# Nanobody variants against a DUF924 domain-containing protein

The starting design is a nanobody (VHH) that sits against a largely helical surface of a DUF924 domain-containing protein and its neighboring loops. Every structure and effect described here is computed, and none comes from a binding experiment.

Target sequence: MTRDATANDTAALDPHAREVLDFWFGEPGSAEFGHARKIWFNGGAAFDDVLRARFGALHDAACEGACDHWAATPLGALALIVVLDQFSRNIHRGTPRAFAADKKALALARRIVSAGWDAQLPSGHHRAFAYLPFEHDEADESQREAVRLCAGIRDEAGCAGYHDFALRHAAVIARFGRFPHRNAILGRASTDEEAAFLRQPGSSF

Starting design: QLQLVESGGGLVQAGGSMRLSCAASRNIFMYRMGWHRQAPGKQRELVAKIGGGDTDYADSVKGRFTISRDNTKNTVYLQMNSLKVEDTAVYYCAALDWDGVLSYWGQGTQVTVSS

Predicted structure:
Amino acid sequence: MTRDATANDTAALDPHAREVLDFWFGEPGSAEFGHARKIWFNGGAAFDDVLRARFGALHDAACEGACDHWAATPLGALALIVVLDQFSRNIHRGTPRAFAADKKALALARRIVSAGWDAQLPSGHHRAFAYLPFEHDEADESQREAVRLCAGIRDEAGCAGYHDFALRHAAVIARFGRFPHRNAILGRASTDEEAAFLRQPGSSF
Amino acid sequence: QLQLVESGGGLVQAGGSMRLSCAASRNIFMYRMGWHRQAPGKQRELVAKIGGGDTDYADSVKGRFTISRDNTKNTVYLQMNSLKVEDTAVYYCAALDWDGVLSYWGQGTQVTVSS
Repeated sequence: MTRDATANDTAALDPHAREVLDFWFGEPGSAEFGHARKIWFNGGAAFDDVLRARFGALHDAACEGACDHWAATPLGALALIVVLDQFSRNIHRGTPRAFAADKKALALARRIVSAGWDAQLPSGHHRAFAYLPFEHDEADESQREAVRLCAGIRDEAGCAGYHDFALRHAAVIARFGRFPHRNAILGRASTDEEAAFLRQPGSSF
Repeated sequence: QLQLVESGGGLVQAGGSMRLSCAASRNIFMYRMGWHRQAPGKQRELVAKIGGGDTDYADSVKGRFTISRDNTKNTVYLQMNSLKVEDTAVYYCAALDWDGVLSYWGQGTQVTVSS
């Protein structure tokens, strides 16, 4: 039932929102649809350049509010979250802009969850990405919500990892009240405890 | 906790080849993986990294080294060809979660390239 509503929702999508969803999750009916995608864990310069070239103008428009009408449907709202939460990280890697749209993505995620729209999304993976803005927020309340929501999908095929990562991120926020790895990027002075935490061997990836 | 164990290091002549392996204690699908090295008296440096499918290399090893991963075996590899004396270092396997919040490191394996 929920997946049938998603199919109808797909037919009504803004073409650019459809393009985002097809890129990130695969086209409905394709072999990759409903399954984990390797591209989600890419982070090298070549992939970031591809994403910037293809979606950079759309990302700027989304940040300025030009795509807000996408949020009228569950899939449109998810597409906007992906652009704001995920594409920001690829396009603006290593700069404060990587995180600048996180609050807007969080507001959308809250609306999706409060409206029950997450239940209409096609897979546990789609739901996981709708929930990531909670996991990315530097507040205990948001972290508790991320843990709760990801627990709800952990038994779906391939989705157990999302709950595990939510628990680990929540522990960092519980300990420090923020993500220490963002301190240098955001120009925030680290505490001694954060500096010790960050003093793990090696530099950033 | 994710544990990483490197193997395959040792002594090799310049111009030779060597393959390093990094065995992970659990599923690595959601991690970005990499190899770093630390030569005597130098800072640790990134050698190669691999995301879900993309790779990136330090300029000093491009064309000579290849990183790969086998998620079904939870293993990462570094194939090192055309080895040079300056490649002599302790090589460390590393994992970073996709948001960069958590990182894990192996204990390292020594690679020594003799002239």

Numbering is sequential along each chain and follows no antibody scheme. In CDR1, F29 and M30 lie against target F41, while CDR2 hydrogen-bonds along target F41 to G44. CDR3 sets W98 among target F41, F129, L132 and Y162, and rests A94 and L96 on the target's terminal F205. Each variant is compared with the reference, the best design so far, which is initially the starting design.

## K49T

K49 in CDR2 lies against target F205 and hydrogen-bonds to its backbone. With threonine here, the variant is a far poorer predicted binder. It has no reliable pose, so its contacts are unknown. Threonine is probably too short to reach the end of the target chain as lysine does.

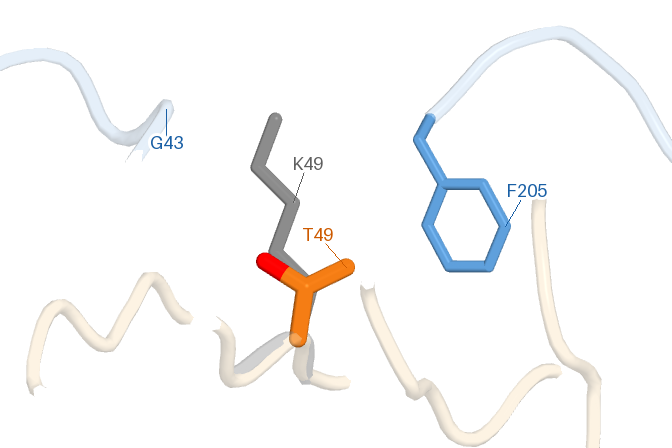
K49T laid onto the reference pose near target G43 and F205, with the old side chain gray, the new one orange and target residues blue. Dashes in these pictures mark polar contacts in a single prediction; the text counts only contacts that most of the models share.

## G52P and A94P

The backbone of binder G52 hydrogen-bonds to target F41 and N42, and binder A94 touches target F205. Replacing both with proline makes predicted affinity fall sharply, and no dependable placement emerges. Proline lacks a backbone NH and restricts the chain's shape, which could disturb either site.

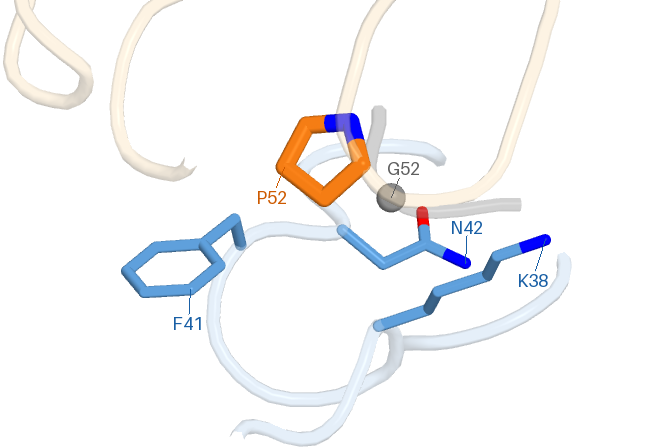
G52P with target K38, F41 and N42.

## R32Y and L96F

Aromatic rings replace binder R32, which sits near the like-charged target R93, and L96, which rests on target F205. The variant comes out far behind in the prediction, with its position on the target uncertain. Any relief of charge repulsion may be outweighed by a poor fit of one or both rings.

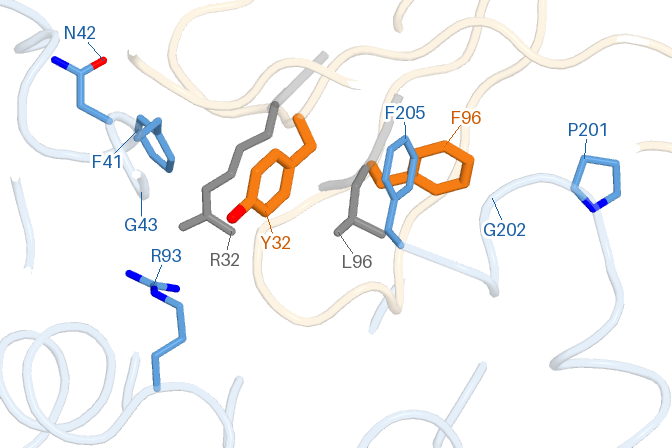
R32Y and L96F with target residues including F41, R93 and F205.

## A95V

Binder A95 only grazes target F205. Valine in its place is predicted to destabilize the complex severely. No trustworthy pose remains, and so slight an original contact does not explain the loss. A branched side chain might crowd the base of CDR3.

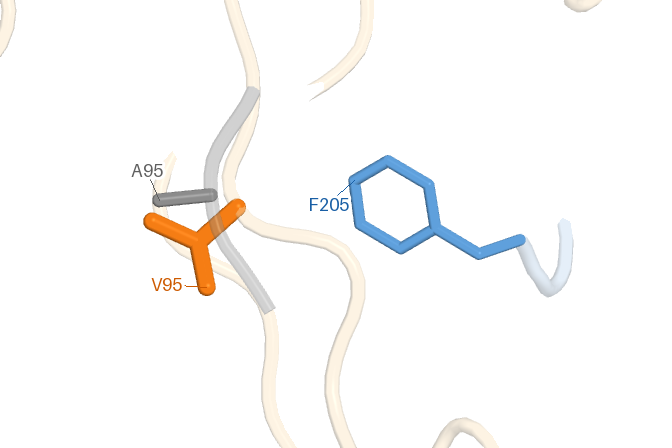
A95V laid onto the reference pose beside target F205.

## A95M

The same alanine, at the edge of target F205, becomes the longer, flexible methionine. Predicted affinity falls steeply, and the binding mode is unresolved. Since unbranched methionine fares as badly as valine, the likelier problem is size.

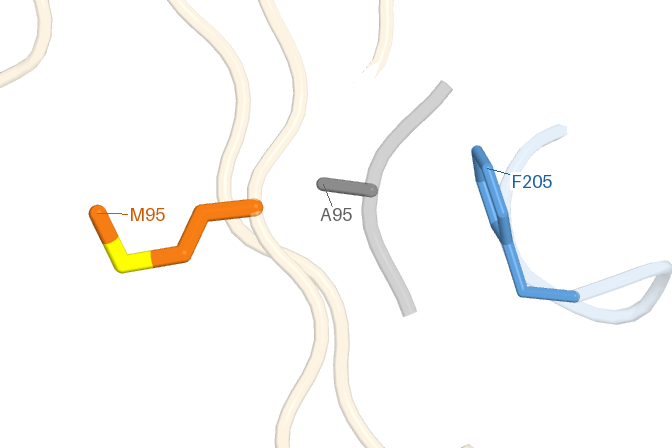
A95M beside target F205.

## L96R

Arginine replaces binder L96, which leans on target F205. The variant comes out about level in the prediction, and the reference stays. R96 makes no lasting target contact, which suggests that the leucine's contact contributes little.

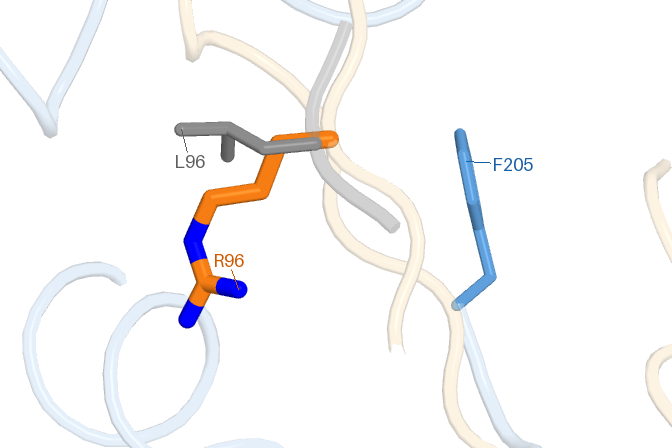
L96R beside target F205.

## D54Y and W98F

Binder D54 hydrogen-bonds along target N42, G43 and G44, while W98 nestles among target F41, F129, L132 and Y162. With tyrosine and phenylalanine in their respective places, the nanobody is a much poorer predicted binder and cannot be placed reliably. The smaller ring may underfill the tryptophan's hydrophobic site, although the tyrosine could also be responsible.

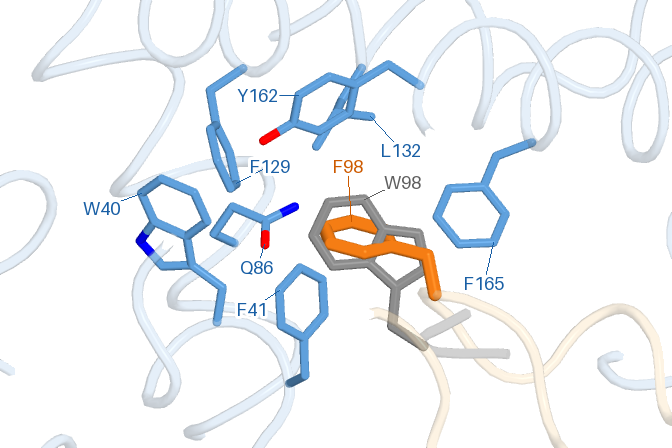
W98F among target residues including F41, F129, L132 and Y162.

## L96P and D97N

These replacements alter adjacent CDR3 residues: L96 touches target F205, and D97 lies against target F165 and hydrogen-bonds to target H169. Together they are predicted to destabilize the complex greatly. The new contacts are uncertain. Proline may distort the loop, or the lost negative charge may matter, and the pair does not distinguish these explanations.

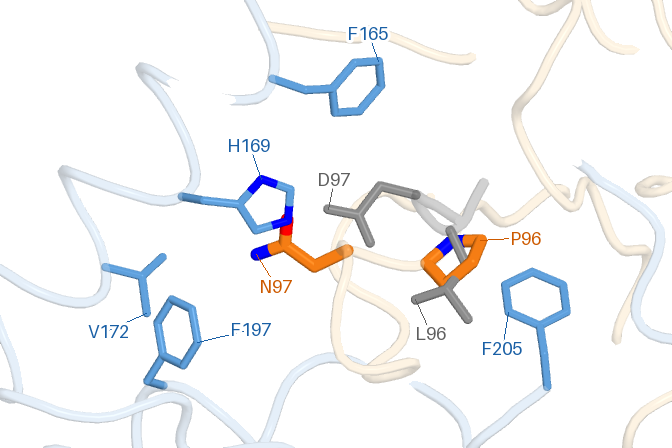
D97N and L96P laid onto the reference pose near target F165, H169 and F205.

## K49W and G52E

In CDR2, tryptophan replaces K49, which holds target F205, and glutamate replaces G52, whose backbone bonds to target F41 and N42. This variant ends up far behind in the prediction, without a credible pose. Both positions have featured in earlier losses, consistent with a need for lysine's reach and perhaps for glycine's small size.

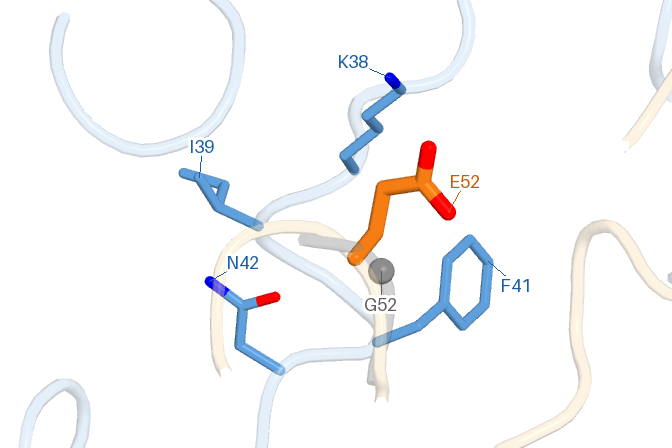
G52E laid onto the reference pose near target K38, I39, F41 and N42.

## Y31L

Y31 in CDR1 rests against target F165. When it becomes leucine, predicted affinity falls a long way. The pose is too uncertain to interpret, but leucine plausibly cannot reproduce the broad, flat contact of an aromatic ring.

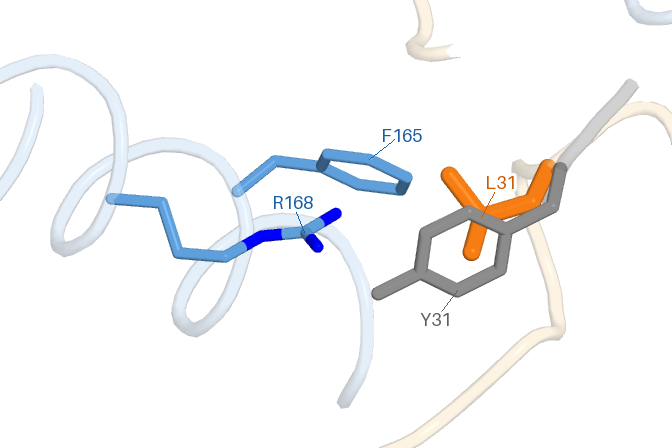
Y31L with target F165 and R168.

## G53D and D97E

Binder G53, whose backbone hydrogen-bonds to target N42, becomes aspartate. Binder D97, which contacts target F165 and H169, lengthens to glutamate. The variant is a better predicted binder and becomes the reference, so both replacements carry forward.

D53 keeps the backbone bond, adds another hydrogen bond to target N42 and lies against target K38. E97 stays on target F165 and exchanges the bond to target H169 for packing and a salt bridge with target R168. Both acids now meet a basic neighbor, a plausible source of the gain, though neither can be credited alone.

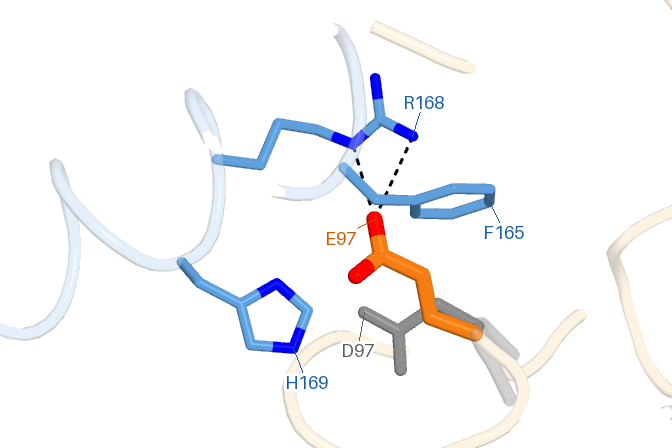
D97E with target F165, R168 and H169.

## S103G

In the new reference, binder S103 only brushes target G202 and S203. Replacing it with glycine is predicted to stabilize the complex, and S103G joins the reference.

The backbones of binder G103 and V101 now hydrogen-bond to target Q200. Binder A94 gains contact with target P201, and framework W105 bonds to the backbone of target R199. Removing the side chain probably lets this end of CDR3 settle closer to the target's C-terminal segment.

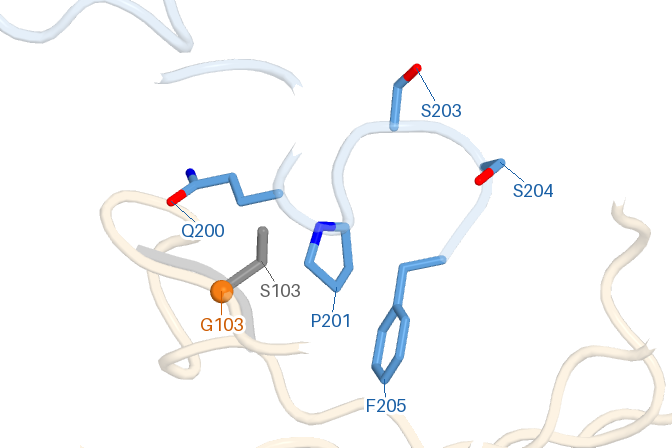
S103G with target residues including Q200, P201 and S203.

## A95I and G103M

Isoleucine replaces binder A95, which lightly touches target P201 and F205, and methionine replaces G103, whose backbone bonds to target Q200. The result is a far poorer predicted binder, and neither replacement is kept.

The nanobody shifts on the target, leaving both new residues just skimming target R168. In CDR1, F29 moves from target F41 to K38, M30 loses target G161, and Y31 loses a hydrogen bond to target R168. Crowding at the base of CDR3 would fit the earlier variants at both positions, but each replacement's share is unknown.

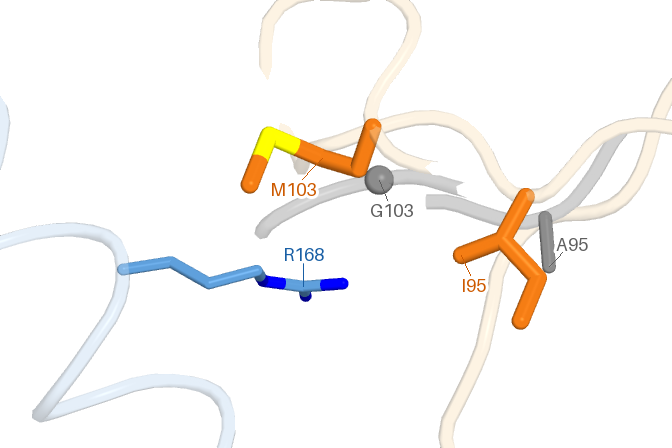
G103M and A95I near target R168, with the reference binder laid onto the new pose.

## D99L

In the reference, binder D99 touches and hydrogen-bonds to target H169, close to the like-charged target E135. With leucine here, predicted affinity rises, and the variant becomes the reference.

L99 fits against target L132, E135, H136 and H169. Binder E97 gives up its salt bridge with target R168 and instead packs and hydrogen-bonds with target H169. Leucine likely helps by removing repulsion between two acids while extending the hydrophobic contact beside binder W98.

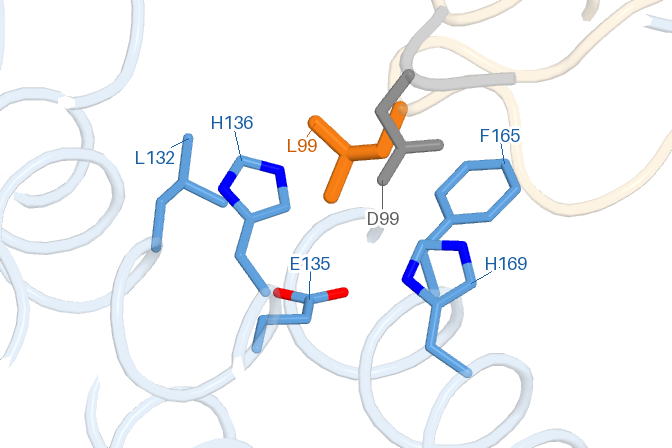
D99L with target L132, E135, H136, F165 and H169.

## D54M

Binder D54 now touches target N42 and F47 and hydrogen-bonds to target N42, G43 and G44. Methionine leaves predicted affinity essentially unchanged, so the reference keeps aspartate.

M54 retains the backbone bond to target N42 and lies against target N42, A46 and F47, but loses the bonds to the glycines. Binder R32 gains contact with target G43, binder D56 bonds to the backbone of target A46, and binder L99 loses target H136. The gains and losses appear to cancel.

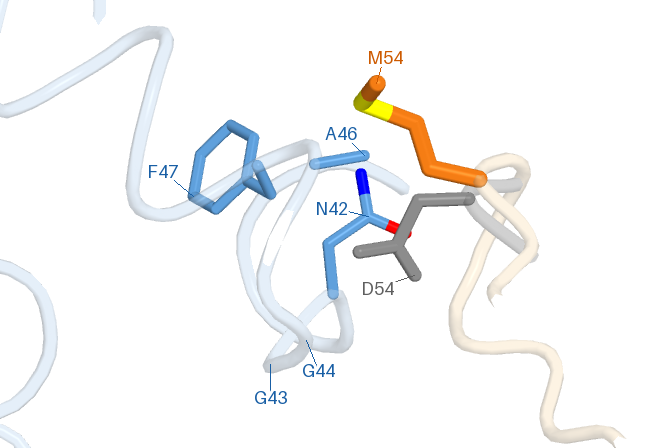
D54M with target N42, G43, G44, A46 and F47.

## The design with G53D, D97E, D99L and S103G

The best design overall carries these four replacements. It is a far better predicted binder than the starting design, and its interface is modelled with confidence.

Final design: QLQLVESGGGLVQAGGSMRLSCAASRNIFMYRMGWHRQAPGKQRELVAKIGGDDTDYADSVKGRFTISRDNTKNTVYLQMNSLKVEDTAVYYCAALEWLGVLGYWGQGTQVTVSS

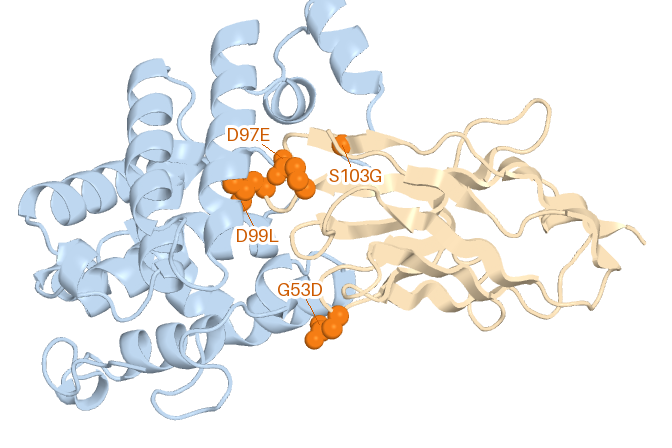
The whole final complex, with the target pale blue, the binder pale orange and the side chains that differ from the start as orange spheres.

## What this target wants from a binder

The predictions favor a hydrophobic center, with binder M30, W98 and L99 covering the patch formed by target F41, F129, L132, Y162 and F165. At binder position 31, tyrosine does much better than leucine against target F165. At position 99, beside target E135, leucine is preferred to aspartate.

Around this center, the favored contacts are largely polar. Binder K49 reaches the backbone of target F205, and G52 pairs with the backbone of target F41. Aspartate at binder position 53 and glutamate at 97 are favored as a pair, next to target K38 and H169 respectively. Glycine at binder position 103 appears to let CDR3 bond through its backbone to target Q200.

The binder tolerates methionine at 54 and arginine at 96 without predicted gain. The clearest things to avoid are shortening K49 to threonine, losing the ring of Y31 and enlarging A95, even though that alanine hardly meets the target. Prolines at 52, 94 or 96, a smaller ring at 98 and bulk at 103 also warrant caution, although each appears only alongside another replacement.